Side-chain swaps in an antibody Fv against poxvirus glutaredoxin-1

The surface of poxvirus glutaredoxin-1 covered by this antibody Fv ran from a largely hydrophobic patch between helices and sheet, across an exposed strand, to a helix bearing both nonpolar and acidic side chains. All structures and effects on binding described here were inferred by computation, and none was measured.

Target sequence: MAQKFVTDKIKEDRITLFIKEGCPFCKRAIDFLTQRQFRKYKLSIYDIAEFKQEHELRDYFYTSTGANTVPRIFIGLTSIGGYSDMIELYQTGELYDMISVAKC

Starting design: VH: EVQLVESGGGLVQPGGSLRLSCAASGFKLAYQFMHWVRQAPGKGLEWVAYINVYLDEKYYADSVKGRFTISADTSKNTAYLQMNSLRAEDTAVYYCARGNNTGIVRFGGPGPLEYWGQGTLVTVSS VL: DIQMTQSPSSLSASVGDRVTITCRASQSIFFVLAWYQQKPGKAPKLLIYSARRLQSGVPSRFSGSRSGTDFTLTISSLQPEDFATYYCQQGYSLSPTFGQGTKVEIK

Folding the sequences together gives this model.
């Protein structure tokens, strides 16, 4: 159930965010990825409240990505982690390379 | 303090069976990806199988599919490899390893093998 | 089936040399590539994960890089303890295959 929820939403051609309303790091991730330099890339955002059994979904994130926190960020079909992981990749210049490889 | 200890290796005739055990300590198997990797004498590493213990999802190399079964018993914190219909080419040191799904990972796929046991030798010979 | 082709299969080098080992994937594996070091009679040890990231406790002389489907492990200044066999492994597919290995020997 949780696996299908996630696999139905992530796509090869886009960045996908799993967030929860009211989460400060989720807001920062959204603000960051909606800036002008990222506007040309497809971005899908899903609130985990859409899934009825939230802790089942968080357990699935833990086993599949190494953390159960939000935001969960995907470039194409690969997990890159949360907000701080994304910012670290940006600061090293790797984020653009990964987005380009994923054909976002 | 993560440790993995393999046991159950030995000498077996072709067509025979063995069950390998991987006793884990310092962590709980229930949320882990557990792997078996083998190495024939003087050869490279060959991935054999992994299990996503949380989902009980099992994946096998083509060379062992239908003959080997990976499993986990979370109450004993132990992973297993049941090896049936053994062949001479199955002769190898068998390692168990734990995957780590942090970092850049294919969703639903295995992570890199952060912890390894010391291996147990399986010899298939008449 | 994603095949991982390592080159060279072996090399000889001296302490202090810069050593480069290449691993080529038969199809895209994104950045999902790990490097391992194995010494005789020992279990492999994870060096690099996610193509470029250094595992905790691994010396900074080890680095990884990616160009398309070609991945490179570099040892910037070879030390006596670095004489070993090195393996790459992709984890992008549900069959996480290894390269055939590269043996680094003392010259």
């Amino acid at each position: 159930m949780a696996q299908k929820f996630v696999t139905d939403k992530i796509k090869e051609d886009r960045i996908t965010l799993f967030i929860k309303e009211g989460c400060p790091f989720c807001k920062r991730a959204i603000d960051f990825l909606t800036q002008r330099q990222f506007r040309k890339y497809k971005l899908s955002i899903y609130d985990i409240a859409e899934f009825k059994q939230e802790h089942e979904l968080r357990d699935y994130f833990y086993t599949s990505t190494g953390a159960n926190t939000v935001p969960r960020i995907f470039i194409g079909l690969t997990s890159i982690g949360g907000y701080s992981d994304m910012i670290e990749l940006y600061q090293t210049g790797e984020l653009y390379d990964m987005i380009s490889v994923a054909k976002c | 303090e993560v440790q993995l200890v393999e046991s159950g290796g030995g000498l077996v005739q072709p067509g025979g069976s063995l069950r390998l055990s991987c006793a884990a300590s310092g962590f709980k198997l229930a949320y882990q990806f557990m792997h078996w990797v083998r190495q024939a004498p003087g050869k490279g590493l060959e991935w054999v199988a992994y299990i996503n213990v949380y989902l009980d999802e099992k994946y096998y190399a083509d060379s062992v599919k239908g003959r080997f079964t990976i499993s986990a018993d979370t109450s004993k914190n132990t992973a297993y490899l049941q090896m049936n219909s053994l062949r001479a080419e199955d002769t190898a040191v068998y390692y168990c390893a734990r995957g780590n799904n942090t970092g850049i990972v294919r969703f639903g796929g295995p992570g890199p093998l952060e912890y390894w046991g010391q291996g147990t030798l399986v010899t298939v010979s008449s | 089936d994603i095949q991982m082709t390592q080159s060279p299969s072996s090399l000889s080098a001296s302490v202090g040399d810069r050593v480069t080992i290449t691993c080529r994937a038969s199809q895209s594996i994104f950045f999902v590539l790990a490097w391992y070091q194995q010494k005789p009679g020992k279990a492999p040890k994870l060096l690099i994960y996610s193509a470029r990231r250094l595992q905790s406790g691994v010396p900074s002389r080890f680095s990884g890089s990616r160009s398309g489907t070609d991945f490179t492990l570099t040892i910037s200044s070879l030390q006596p303890e670095d004489f070993a066999t090195y393996y790459c492994q992709q984890g992008y597919s549900l069959s996480p295959t290894f390269g055939q290995g590269t043996k680094v020997e003392i010259k």

Numbering is sequential along each chain, and binder residues carry the label VH or VL. In the starting model, CDR-H3 lay along the strand, with backbone hydrogen bonds from VH V105 to target S79 and from VH F107 to target L77. CDR-H1 and CDR-H2 met the helix around target Y60 and T63, while VL covered the helix around target E94 and M98. Each mutant was made from the best design so far, called the parent.

The swap VH F107I gave a far better predicted binder and was carried forward. The phenylalanine had sat among target V6, T7, I10, Y60, S64, T65 and F74. Isoleucine kept target I10, Y60 and F74, added packing against L77 and preserved the backbone hydrogen bond. It reached less of the target, so the gain probably reflected an easier fit of a compact, branched side chain in this hydrophobic pocket.

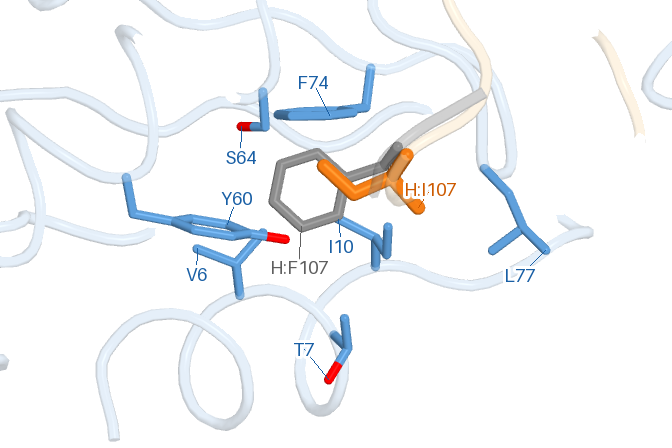
VH F107I, with the old side chain in gray, the new one in orange and target residues, including I10, Y60, F74 and L77, in blue. Each close-up shows one of several predicted models, with close polar atoms joined by dashes; the text follows the consensus of the predictions, so the two can differ.

VL F30I, in CDR-L1, came out far behind in the prediction. The parent's ring rested on target T78, M98 and V101. Isoleucine held M98 and V101 but lost T78, while neighboring VL F31 picked up target E94. A broad, flat ring seemed better able to span the gap between strand and helix.

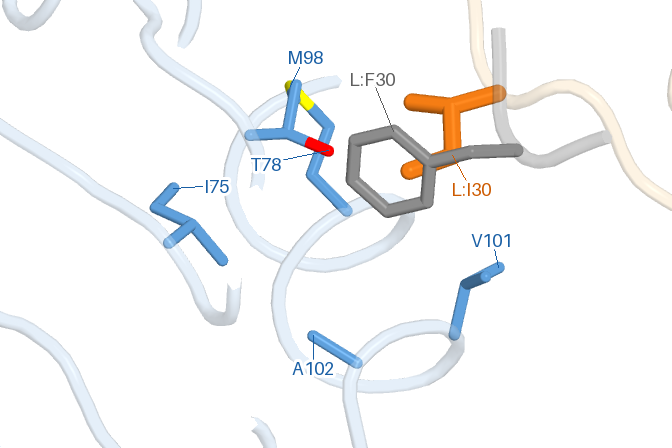
VL F30I beside target I75, T78, M98, V101 and A102.

VH I104L left the prediction essentially unchanged, and the parent was retained. Isoleucine had contacted target M98, and leucine reached I80 as well, but VH I107 lost its packing against target L77. The gain and loss may have canceled, with either aliphatic shape suiting this nonpolar spot.

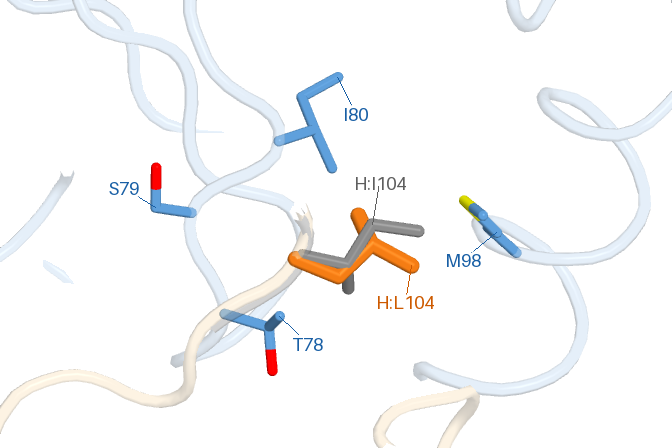
VH I104L near target T78, S79, I80 and M98.

A mutant combining VH L55F, VH T102P and VH I107M underperformed badly in silico. In the parent, these positions touched target Q3, target G66 and the pocket around target F74, respectively. The mutant could not be placed reliably on the target, so its contacts were unknown. Proline might have distorted CDR-H3, or flexible methionine might have filled the pocket less well, but no swap was isolated.

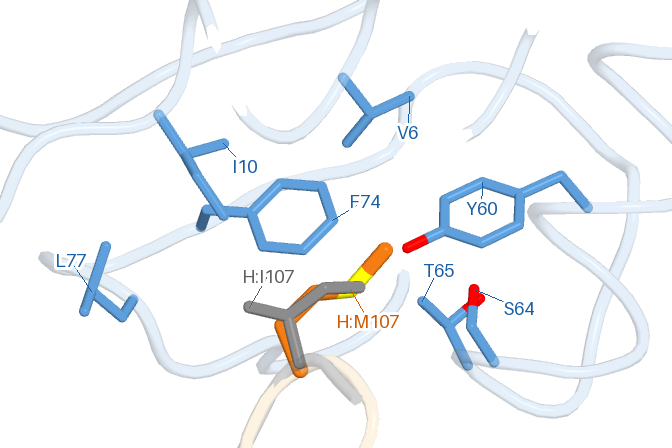
VH I107M among target V6, I10, Y60, F74 and L77.

Together, VH N101Y, VH G103E and VL F30V made a far poorer predicted binder. VH N101 had only grazed target T63 through G66, VH G103 had lain lightly against target S79, and VL F30 had bridged strand and helix. No dependable arrangement of the complex emerged. Losing the VL ring was a plausible cost, given the isoleucine result, though added bulk in CDR-H3 could also have contributed.

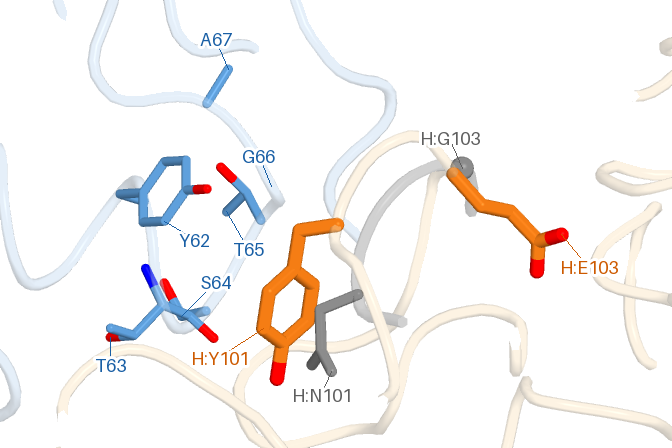
VH N101Y and VH G103E with the target stretch from Y62 to A67.

With VL R52Y, in CDR-L2, the modelled interface deteriorated. Arginine had both leaned on target E94 and formed a salt bridge with it. Tyrosine kept the packing but could not supply the charge, which suggested that electrostatic pairing mattered on this acidic part of the helix.

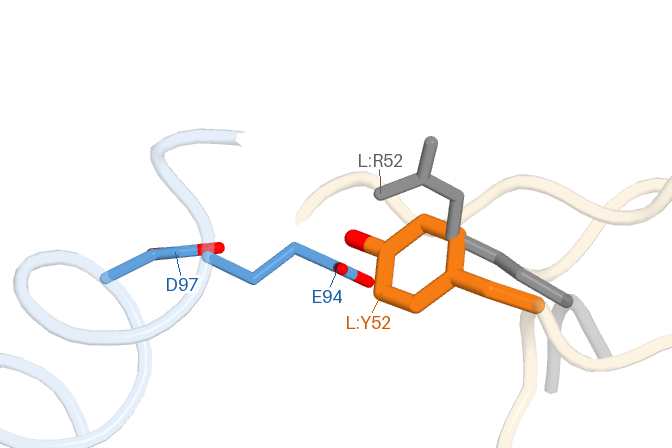
VL R52Y opposite target E94 and D97.

The combination of VH I104A, VL F30L and VL Y92D was computed to be strongly unfavorable. In the parent, VH I104 and VL F30 converged on target M98, and VL Y92 just brushed target T78. The mutant's position on the target was uncertain. Thinning the hydrophobic cover over target M98 while adding a charge nearby may have been responsible, but the effects could not be separated.

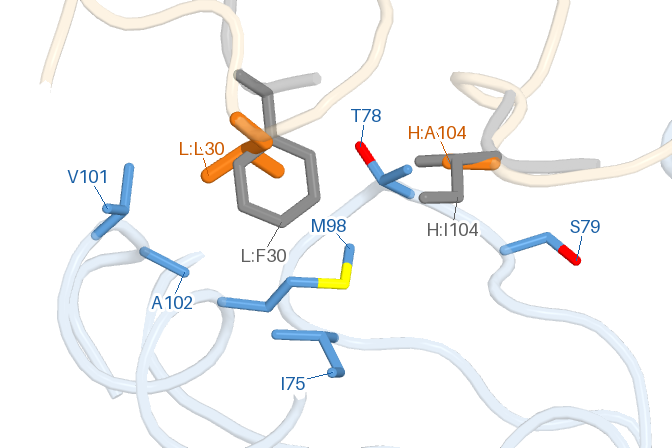
VL F30L and VH I104A around target I75, T78, M98 and V101.

VH N101D alone came out far behind in the prediction. The asparagine had made only glancing contact with target T63, S64, T65 and G66, and the aspartate mutant yielded no trustworthy complex. Because the two side chains are nearly the same size, charge was the likely problem. A carboxylate would be poorly suited to the end of a helix where backbone carbonyl oxygens point outward.

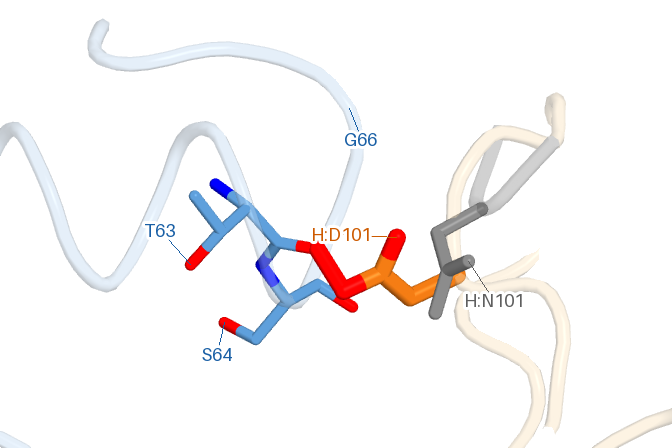
VH N101D next to target T63, S64 and G66.

VH V105L performed about as well as the parent in silico and was not adopted. Leucine kept the backbone hydrogen bond to target S79 and added contact with target T65, while VH T102 lost target G66. The position appeared to work mainly through its backbone, which either residue could provide.

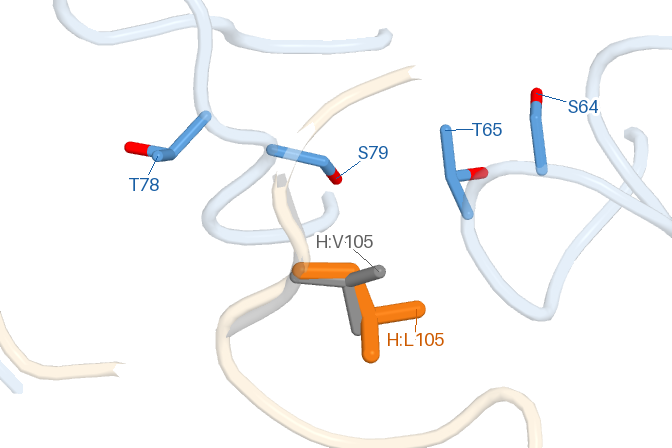
VH V105L between target S64, T65, T78 and S79.

When VH Y31R, VH R106N and VL F30P were introduced together, the modelled interface deteriorated sharply. VH Y31 had lain against target D59 and Y62, whereas arginine contacted D59 and T63 and formed a salt bridge with D59. VH N106 scarcely reached target L77, where the longer arginine had rested. VL P30 retained only target V101, and VH T102 lost target G66. The lost packing apparently outweighed anything the salt bridge offered.

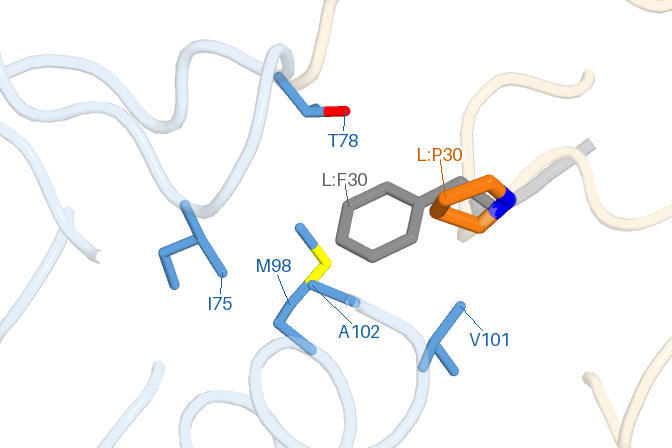
VL F30P facing target I75, T78, M98, V101 and A102.

VH G103A produced a much poorer predicted binder. The glycine had hardly touched target S79, and the mutant could not be positioned with confidence, so contacts did not explain the result. CDR-H3 may have needed a backbone conformation or a tight clearance that only glycine allows.

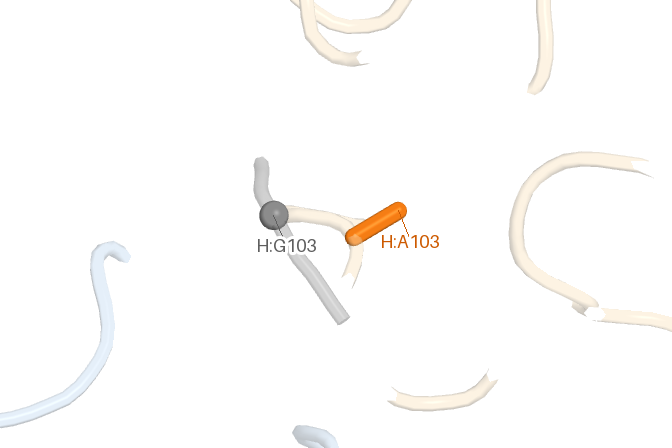
VH G103A, with no target residue close enough to be drawn.

VH I107G was computed to be highly unfavorable. Isoleucine had nestled against target I10, Y60, F74 and L77, and without it no reliable binding geometry was found. Glycine could in principle still make the backbone hydrogen bond, but it would leave the pocket empty and loosen the loop. The benefit of shrinking phenylalanine thus seemed to depend on keeping enough side chain to fill the space.

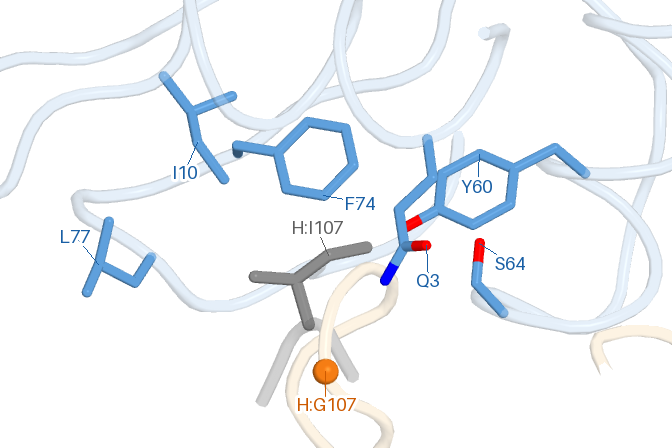
VH I107G, laid onto the parent's pose, with target I10, Y60, F74 and L77.

The mutant carrying VH G103H, VH I104H and VL S28F underperformed by a wide margin in silico. In the parent, VH I104 sat against target M98, while VH G103 and VL S28 only skimmed target S79 and V101, respectively. The new complex was too uncertain to interpret. Replacing the glycine might have been sufficient, as with alanine, but the other swaps were not tested alone.

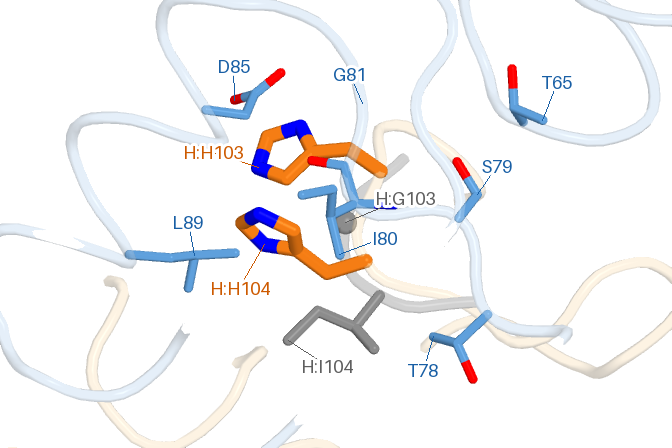
VH I104H and VH G103H near target T78, S79, I80, G81 and D85.

VH Y31R, VH N101L and VH I104L together came out ahead in the prediction, and this mutant became the parent. VH R31 exchanged the tyrosine's packing on target D59 and Y62 for a salt bridge to D59 and contact with T63. VH L101 settled against target T63 through G66, which asparagine had merely approached, and VH L104 covered target I80 as well as M98. In return, contacts were lost between VH Y54 and target D59, VH T102 and target G66, and the VH I107 side chain and target L77. Since VH I104L had been neutral alone, the gain plausibly came from the salt bridge, the new packing at the helix end or the combination.

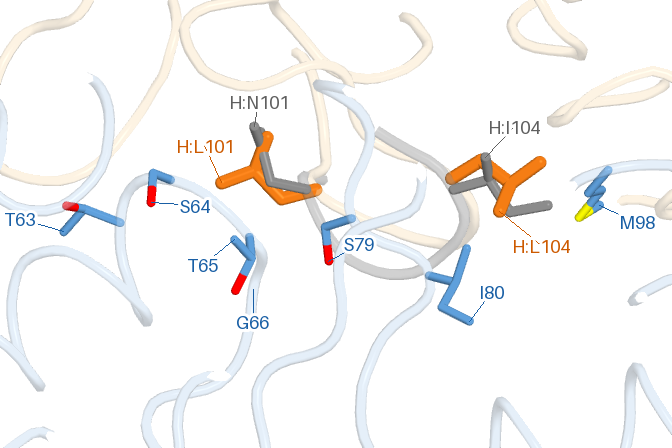
VH N101L and VH I104L with target T63 through G66, I80 and M98.

Against this parent, the mutant with VH Q32Y, VL F31L and VL R53K was a poorer predicted binder. Neither residue at VH position 32 engaged the target steadily. VL F31 had covered target D97, M98 and V101, whereas leucine met only E94. VL K53 formed a salt bridge with target E88, where arginine had just grazed L89. Elsewhere, VH L55 gained target Y60, but VH R31 lost target T63 and VL F30 lost target I75. Reduced aromatic cover of the helix was a likely cause, though it was not isolated.

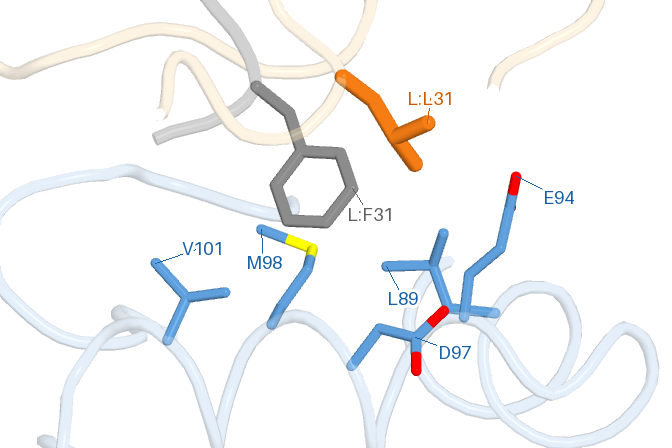
VL F31L alongside target L89, E94, D97, M98 and V101.

The best design overall carried VH Y31R, N101L, I104L and F107I with VL unchanged. It was a far better predicted binder than the start, and its interface was modelled with confidence.

Final design: VH: EVQLVESGGGLVQPGGSLRLSCAASGFKLARQFMHWVRQAPGKGLEWVAYINVYLDEKYYADSVKGRFTISADTSKNTAYLQMNSLRAEDTAVYYCARGNLTGLVRIGGPGPLEYWGQGTLVTVSS VL: DIQMTQSPSSLSASVGDRVTITCRASQSIFFVLAWYQQKPGKAPKLLIYSARRLQSGVPSRFSGSRSGTDFTLTISSLQPEDFATYYCQQGYSLSPTFGQGTKVEIK

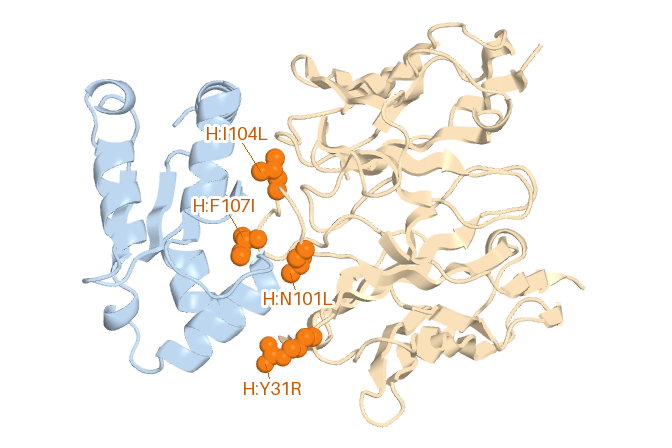
The whole final complex, with the target in pale blue, the binder in pale orange and side chains that differ from the start as orange spheres.

The predictions favored a CDR-H3 that hydrogen-bonded through its backbone to target L77 and S79 and placed a medium-sized, branched hydrophobe at VH 107, against target I10, Y60 and F74. They favored glycine at VH 103 and accepted isoleucine or leucine at VH 104 and valine or leucine at VH 105. Leucine at VH 101 and arginine at VH 31, facing the helix from target D59 onward, were supported only as part of a combination. On the other helix, the preferred arrangement had aromatic rings at VL 30 and probably VL 31 over target M98 and V101, with VL R52 paired to target E94. VL R66 paired with target D97 but was never varied. The changes to avoid, by these predictions, were emptying the VH 107 pocket, adding a side chain at VH 103, placing a negative charge at VH 101, and giving up the ring at VL 30 or the positive charge at VL 52.